# Fitting a helical minibinder to a DUF1850 surface

A site that mixes exposed hydrophobic side chains, backbone polar groups and charges poses an awkward chemical problem: a binder must cover the greasy parts while compensating for the water it strips from the rest. Here the site belonged to a DUF1850 domain-containing protein from an Aerophobetes bacterium, and the binder was a helical miniprotein of 68 residues.

Target sequence: MMVNYRIYIFLAALGAGIIAYSFQPLSFLVVRDKTTGEEIFTQRISPGEKFKLTYIHSVEKIIVTGIFTVDEDNRIILWETYFPSPGTGLPVEARPDRESGQLVLKGINEPREISFFTLSINDYKLILREYEVLLSPPERDGHIIEILARKRAGIVWMVENLKTRLAIAN

Starting binder: SEEREAMRQAILRGLDYAQSRMYYLYNYDKRAAKEAGDEEKMAYYDRQIEDYRALLFKLLKALREVEA

This is the structural model for those sequences.
Amino acid sequence: MMVNYRIYIFLAALGAGIIAYSFQPLSFLVVRDKTTGEEIFTQRISPGEKFKLTYIHSVEKIIVTGIFTVDEDNRIILWETYFPSPGTGLPVEARPDRESGQLVLKGINEPREISFFTLSINDYKLILREYEVLLSPPERDGHIIEILARKRAGIVWMVENLKTRLAIAN
Amino acid sequence: SEEREAMRQAILRGLDYAQSRMYYLYNYDKRAAKEAGDEEKMAYYDRQIEDYRALLFKLLKALREVEA
């Protein structure tokens, strides 16, 4: 029985394509508890896709929202904030102009993580697409939370997506 | 009561202040010291952060007592 070498070539090309697709680098938004080393949340993010970081300001009792994007170089860009105040936990200068009532932070030109100290009374949440992740349960009071963008292989995304889904469901 | 609410607000302002100081120390002061390779300043800022963290926990305890 003669084996058609064209079938072998097709299967090899399909296999090579599957391998190349599996190792294609993708951008990921990663949230870590830097105090414990726990990775709280990992999910794919596309360049220009927005995510939000929200918290309750303990004194003014309003929800503060920072809207961010990730650029093609995995730099986190603060796009907009609805009610900026000093010490909000966003990567902003310490002395905003009170007369303007707004603070605009231009993007940092290198990959940077957002780092802040969390308190349960602030109800820190990360929002990306359908995901809403509480960052500040009481056991994390005083912990350093880190948010950053990283490139990872596509196969890593499949594994991390499963882990993230299981962690959120719990 | 008005007195309980005033105390609650004072505690919340203290929490906000301490948290803001820790944020600035970590993200600006300590980062600048790290970029300069100044380990003595890094350690100094870490000690200040720890002092503020201790204050945070005292204020959280006080808040629970006022709200009880």
């Amino acid at each position: 029985m003669m084996v058609n070498y064209r079938i072998y070539i097709f299967l090899a090309a399909l296999g090579a394509g599957i391998i190349a697709y599996s190792f294609q680098p993708l951008s990921f938004l990663v949230v870590r508890d830097k105090t414990t080393g726990e990775e709280i949340f990992t999910q794919r993010i596309s360049p220009g896709e927005k995510f939000k970081l929200t918290y309750i300001h303990s004194v003014e009792k309003i929800i503060v929202t920072g809207i961010f994007t990730v650029d093609e170089d995995n730099r986190i860009i603060l796009w907009e904030t609805y009610f900026p105040s000093p010490g909000t936990g966003l990567p902003v200068e310490a002395r905003p102009d009170r007369e303007s009532g707004q603070l605009v932070l231009k993007g940092i030109n290198e990959p940077r993580e957002i780092s802040f100290f969390t308190l349960s009374i602030n109800d820190y949440k990360l929002i990306l697409r359908e995901y809403e992740v509480l960052l500040s349960p009481p056991e994390r009071d005083g912990h350093i939370i880190e948010i950053l963008a990283r490139k990872r292989a596509g196969i890593v995304w499949m594994v991390e997506n499963l882990k993230t889904r299981l962690a959120i469901a719990n | 009561s008005e007195e309980r609410e005033a105390m609650r607000q004072a505690i919340l302002r203290g929490l906000d202040y301490a948290q803001s100081r820790m944020y600035y120390l970590y993200n600006y002061d300590k980062r600048a010291a790290k970029e300069a390779g100044d380990e003595e300043k890094m350690a100094y800022y870490d000690r200040q952060i720890e002092d503020y963290r201790a204050l945070l926990f005292k204020l959280l305890k006080a808040l629970r007592e006022v709200e009880a």

All structures were computed, and every verdict rested on predicted interface scores rather than measured affinity. Each variant was made from, and compared with, the parent sequence, meaning the best binder so far. Mutations were always in the binder and were carried forward only where stated.

## The loops around the target's strands

The first variant combined p.Arg13Lys, p.Leu15Gln and p.Arg53Pro. Binder Arg13 and Leu15 had rested on target Val59 and Leu119, respectively, while Arg53 had hydrogen-bonded to the target's Gly142 backbone. Predicted affinity decreased sharply, and no reliable pose emerged. Proline may have disrupted the second helix, although a polar residue at position 15 could also have contributed.

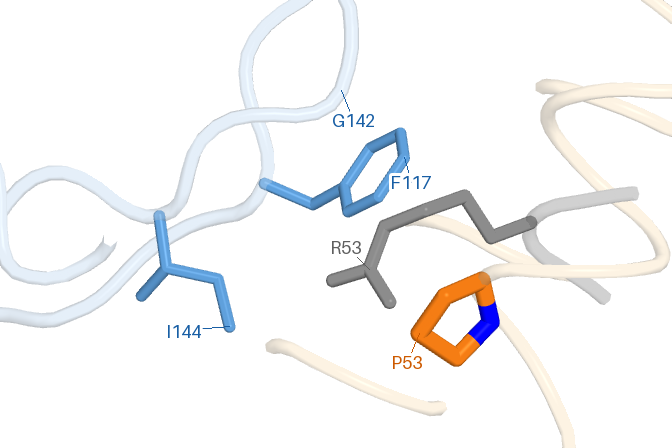
The p.Arg53Pro site, with the old side chain in gray, the new one in orange, and target Phe117, Gly142 and Ile144 in blue. Here and below, any dashes link polar atoms that lie close in one sampled model; a bond that most other predictions lack is treated as absent in the text.

Next, p.Leu12Gly, p.Leu60Gln and p.Leu63Ile replaced three leucines. Leu60 had lain against target Asp141, and the others had made glancing contacts, including with target Ile121. The variant was far inferior by the score. The pose shifted, and although Gln60 hydrogen-bonded to target Ser120 and Asp141, the first helix lost packing at target Val59 and Phe116. Glycine may have loosened that helix.

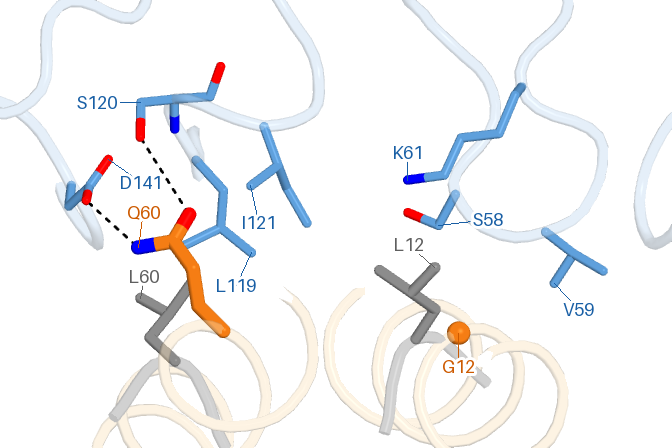
Mutations p.Leu60Gln and p.Leu12Gly with target Ser58, Val59, Leu119, Ser120, Ile121 and Asp141.

With p.Gln19Glu, p.Arg31Gln and p.Phe57Tyr, the changes reached Gln19, which had packed on target Leu119 and hydrogen-bonded to target Asn122 and the Phe117 backbone. Arg31 had grazed target Glu113, and Phe57 had leaned on target Asp141. Predicted binding was greatly reduced. Tyr57 added a bond to the Asp141 backbone, but Glu19 traded its old contacts for a hydrogen bond to target Tyr124. Losing the amide's hydrogen-bond donor was a plausible cause.

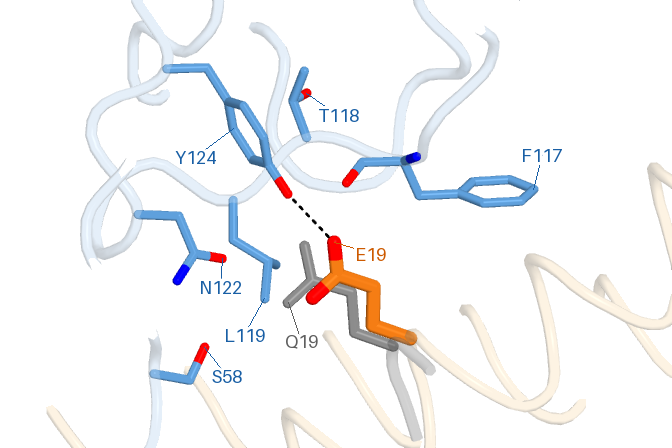
Mutation p.Gln19Glu among target Phe117, Leu119, Asn122 and Tyr124.

The pair p.Asp16Tyr and p.Gln19Arg altered the same glutamine and an aspartate that had touched target Val59. It was predicted to be strongly deleterious. Tyr16 additionally reached target His57 and the Gly87 backbone, while Arg19 packed on target Phe117 and Leu119 and bonded to Tyr124. These gains apparently could not replace glutamine's hydrogen bonds.

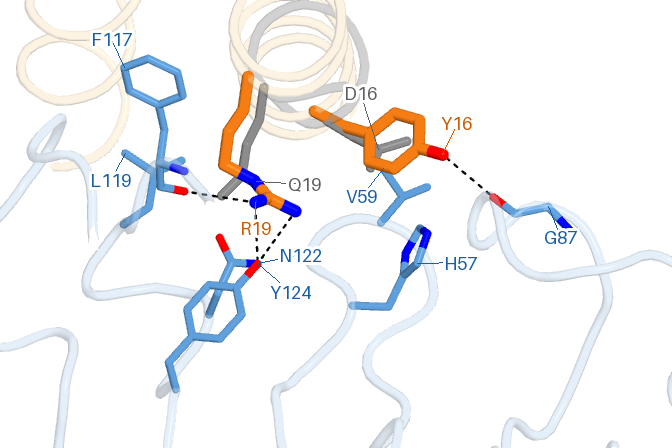
Mutations p.Gln19Arg and p.Asp16Tyr with target His57, Val59, Gly87, Phe117, Leu119 and Tyr124.

In the variant carrying p.Tyr24Asp and p.Phe57Met, the old tyrosine had lacked a steady partner and the phenylalanine had rested on target Asp141. Predicted affinity increased, and both mutations entered the parent sequence. Met57 still packed on Asp141 and Asp24 made no lasting contact, so the contacts at these positions did not explain the gain.

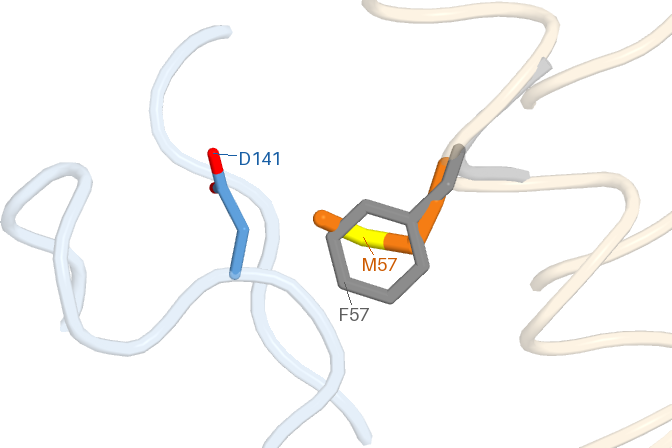
Mutation p.Phe57Met beside target Asp141.

Two arginines changed in p.Arg13Leu and p.Arg53Thr, the first having touched target Val59 and the second the target's Gly142 backbone. Together they were predicted to destabilize the complex severely. Leu13 preserved its packing, whereas Thr53 lost contact, suggesting that arginine's long reach to the backbone mattered.

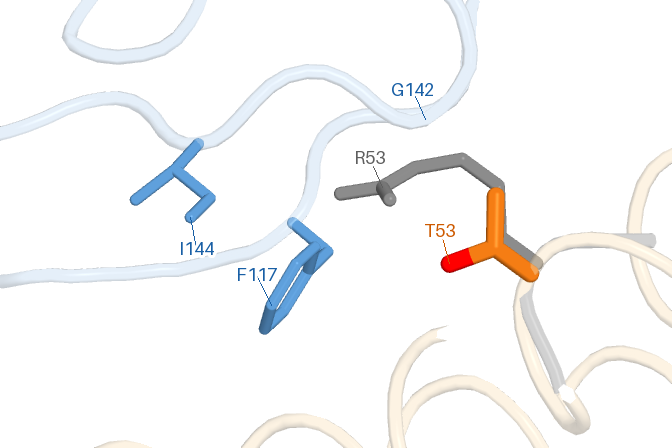
Mutation p.Arg53Thr near target Phe117, Gly142 and Ile144.

## The charged rim and neighboring backbone

Then came p.Asp16Ser and p.Arg31Met. In the current parent sequence, Asp16 packed on target Val59 and Arg31 formed a salt bridge with target Glu113. Predicted binding was reduced. Ser16 only skimmed the Val59 loop and Met31 merely brushed Glu113, so looser packing, the missing ion pair or both may have been responsible.

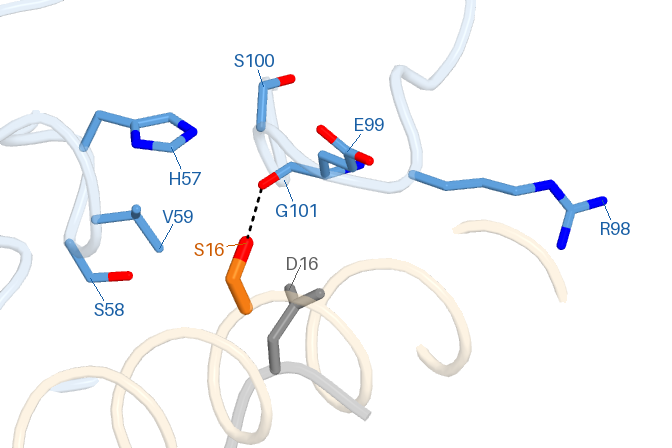
Mutation p.Asp16Ser facing target His57, Ser58 and Val59.

The mutations p.Arg8Tyr and p.Leu60Glu replaced an arginine near the like charge of target Lys61 and a leucine now spanning target Leu119 and Asp141. By the score, the result was markedly inferior. Tyr8 scarcely met Lys61, and Glu60 gave up the packing while placing a carboxylate beside Asp141. That probably outweighed any relief of repulsion at position 8.

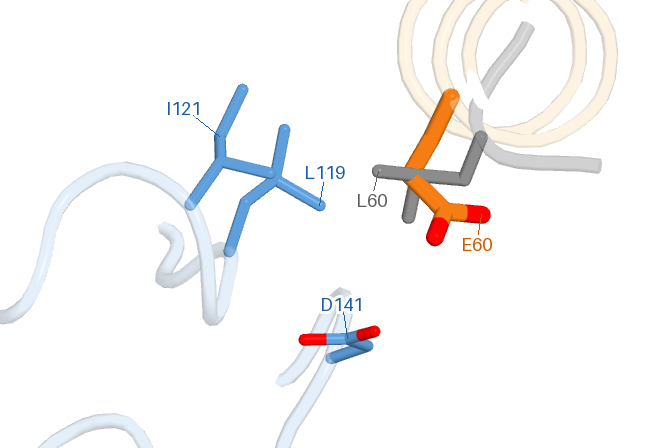
Mutation p.Leu60Glu with target Leu119, Ile121 and Asp141.

Another variant paired p.Arg8Tyr, again near target Lys61, with p.Asn27Lys, where asparagine had hydrogen-bonded to the target's Ser115 backbone. Predicted affinity decreased steeply. Lys27 bonded to the target's Glu113 backbone instead, and binder Tyr23 and Tyr26 lost packing on target Phe116 and Ser115, respectively. The longer side chain seemed to fit poorly against this strand, though its effect was not isolated.

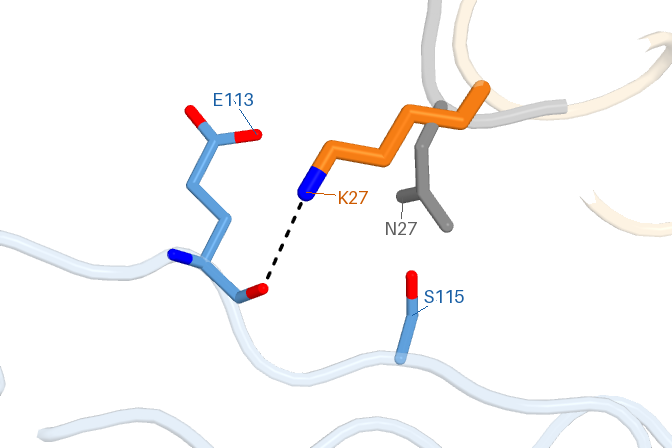
Mutation p.Asn27Lys alongside target Glu113 and Ser115.

On the second helix, p.Leu60Phe and p.Leu63Gln changed the leucine lying on target Leu119 and Asp141 and the one lying on target Ile121. The combination was predicted to be deleterious. Phe60 kept its partners, but Gln63 hardly touched Ile121, and in a shifted pose binder Leu15 left Leu119 while Gln19 lost its bond to target Phe117. Added bulk or lost hydrophobicity may have unseated the helices.

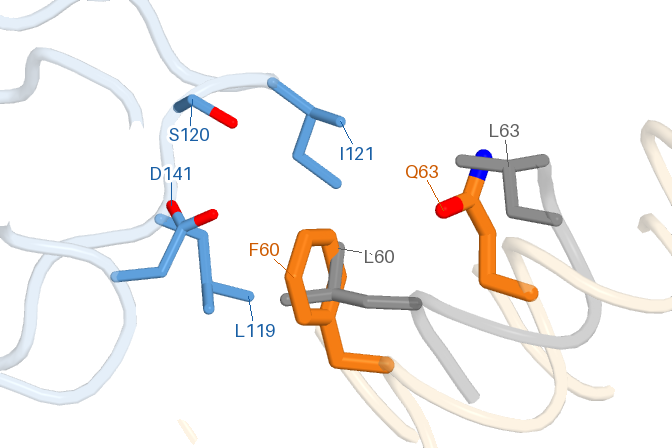
Mutations p.Leu60Phe and p.Leu63Gln with target Leu119, Ser120, Ile121 and Asp141.

The set p.Glu5Ala, p.Arg8Ile and p.Asp16Thr removed, in turn, a charge with no steady partner, one near target Lys61 and one against target Val59. This variant was inferior by the score. Ala5 and Ile8 made no persistent contacts, and Thr16 only grazed target Ser58 and Val59. As with serine, weaker packing from position 16 was a possible explanation.

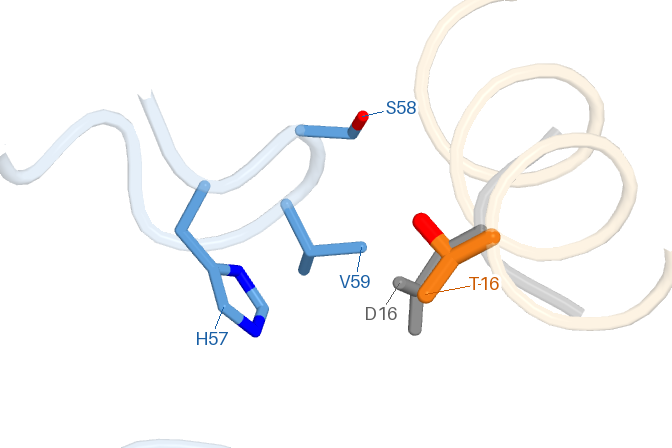
Mutation p.Asp16Thr near target His57, Ser58 and Val59.

Larger side chains arrived with p.Leu12Phe and p.Asn27Arg. Leu12 had lightly touched target Ser58, Val59, Lys61 and Ile121, and Asn27 had held the target's Ser115 backbone. Predicted binding was much reduced. Phe12 packed on Lys61 and Ile121, and Arg27 formed a salt bridge with target Glu113, but the binder moved and the backbone bond disappeared. The new contacts seemingly came at the expense of overall fit.

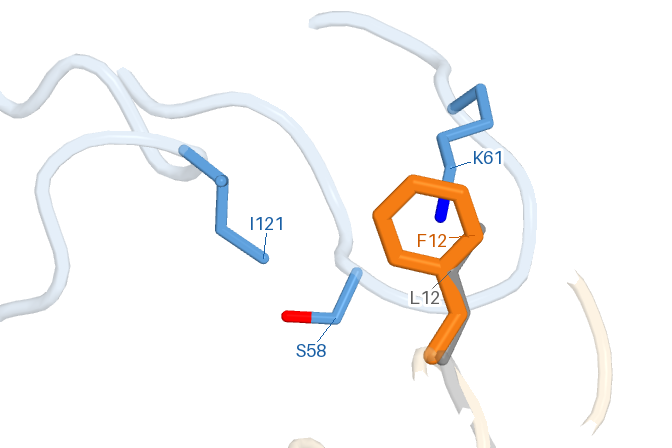
Mutation p.Leu12Phe with target Ser58, Lys61 and Ile121.

## The central strand and its flanks

The mutations p.Gln19Trp and p.Met57Lys replaced the glutamine bridging target Phe117 and Asn122 and the methionine on target Asp141. They were predicted to destabilize the complex greatly. Trp19 retained the Phe117 backbone bond but not the Asn122 bond, and Lys57 formed no steady contact despite its complementary charge. The pose shifted, and binder Arg13, Leu15 and Asp16 lost their packing, perhaps because the indole needed too much room.

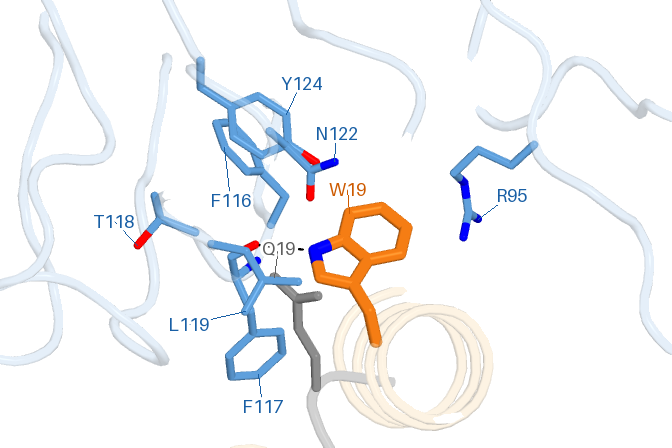
Mutation p.Gln19Trp among target Phe116, Phe117, Leu119 and Asn122.

Next were p.Gln9Val, p.Asp16Gln and p.Tyr26Ala. Gln9 had brushed target Val59 and Asp16 had packed on it, while Tyr26 had covered target Ser115, Phe117 and Ile144 and hydrogen-bonded to target Lys34. Predicted affinity decreased drastically. With no dependable pose, the cause was uncertain, but removal of the well-connected aromatic ring was the likeliest one.

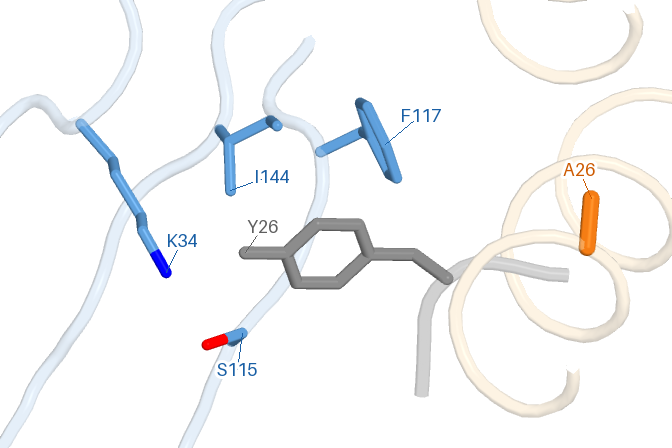
Mutation p.Tyr26Ala, laid onto the earlier design's pose, with target Lys34, Ser115, Phe117 and Ile144.

In p.Glu5Gln, p.Asn27His and p.Arg53Phe, an unengaged glutamate changed along with the residues bonded to the target backbone at Ser115 and Gly142. The score placed this variant as far inferior. His27 still packed on and hydrogen-bonded to Ser115, though no longer to its backbone, and Phe53 simply rested on Gly142. Touching the same residues was apparently no substitute for bonding to their main chain.

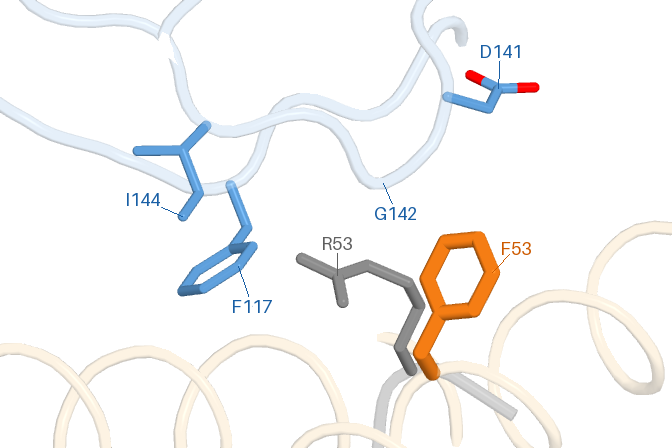
Mutation p.Arg53Phe with target Phe117, Asp141, Gly142 and Ile144.

The combination p.Asp16Leu, p.Tyr23Asn and p.Leu56Met altered residues that had packed on target Val59, Phe116 and Leu119, respectively. Predicted binding was improved, and all three joined the parent sequence. Leu16 covered target His57 as well as Val59, Asn23 kept Phe116 while adding a hydrogen bond to the target's Phe117 backbone, and Met56 stayed on Leu119. Broader nonpolar packing and a compact amide against the strand could both have helped, but no mutation was tested alone.

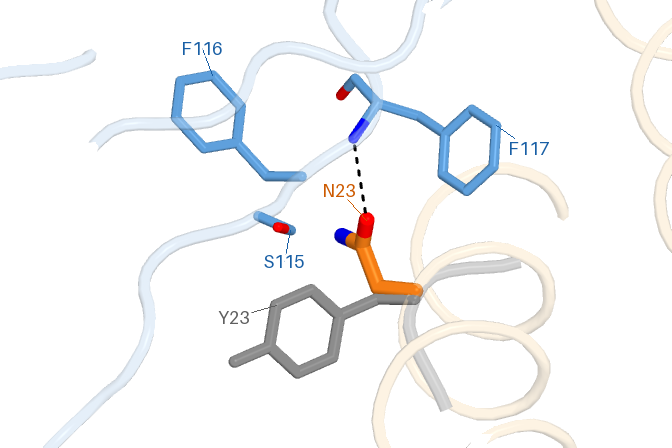
Mutation p.Tyr23Asn against target Ser115, Phe116 and Phe117.

A further variant carried p.Leu15Tyr, p.Tyr26His and p.Met56Phe. Binder Leu15 and Met56 had shared target Leu119, and Tyr26 had covered the patch around target Phe117. The mutations were predicted to be highly deleterious, and the binder could not be placed with confidence. Two rings may have crowded Leu119, while histidine offered less hydrophobic surface than tyrosine.

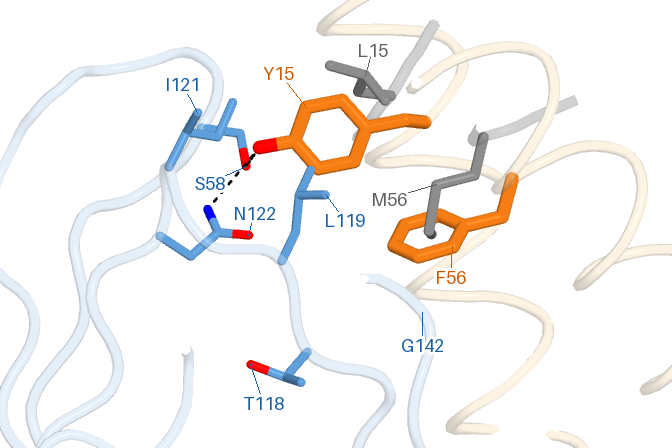
Mutations p.Leu15Tyr and p.Met56Phe with target Thr118, Leu119, Ile121, Asn122 and Gly142.

With p.Asn23Trp and p.Met57Asn, the binder exchanged the amide engaging target Phe116 and Phe117 and the methionine lying on target Asp141. Predicted binding was severely reduced, and no trustworthy pose resulted. Tryptophan may have been too bulky for a position that had accommodated tyrosine and asparagine, though lost packing at position 57 was also possible.

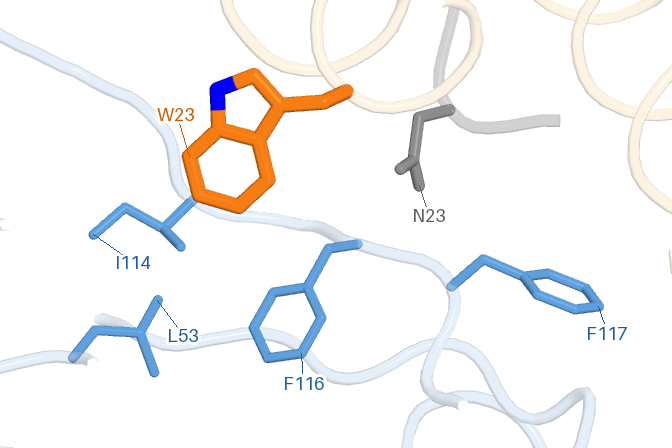
Mutation p.Asn23Trp with target Leu53, Ile114, Phe116 and Phe117.

## The interface as a whole

The best design carried p.Asp16Leu, p.Tyr23Asn, p.Tyr24Asp, p.Leu56Met and p.Phe57Met. It was superior to the starting binder by the score, and its interface was confidently predicted.

Final binder: SEEREAMRQAILRGLLYAQSRMNDLYNYDKRAAKEAGDEEKMAYYDRQIEDYRALMMKLLKALREVEA

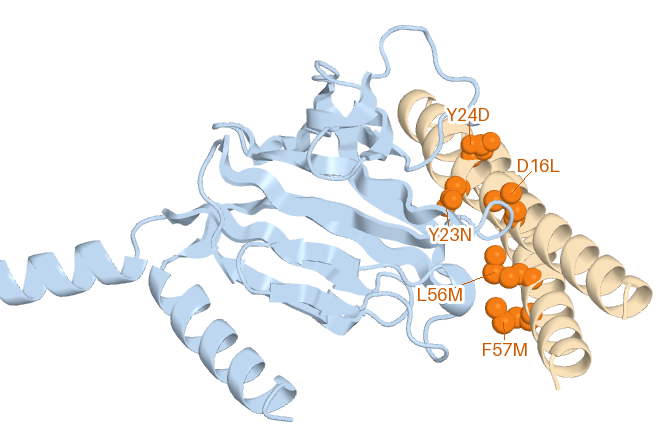
The final complex, with the target in pale blue, the binder in pale orange and the side chains that differ from the start as orange spheres.

The predictions favored a row of binder amides along the target's strand: Gln19 bonded to the Phe117 backbone and Asn122, Asn23 to the Phe117 backbone, and Asn27 to the Ser115 backbone. From the second helix, binder Arg53 supplied a long hydrogen-bond donor to the target's Gly142 backbone.

Around these bonds, the models favored closely fitted nonpolar packing. Binder Tyr26, Met22 and Ile49 covered target Phe117, while the aliphatic Leu15, Met56 and Leu60 surrounded target Leu119. Binder Leu16 lay on target His57 and Val59, and Met57 on target Asp141.

The predictions disfavored variants with proline or glycine within the helices, charged or bulky replacements at binder positions 19 and 27, smaller residues at 26, short hydroxyl side chains at 16, aromatic rings around target Leu119, or a carboxylate facing target Asp141. Because mutations always came in groups, these preferences remained inferences, but new contacts repeatedly failed to compensate when an existing hydrogen bond to the target's Ser115 or Phe117 backbone was lost.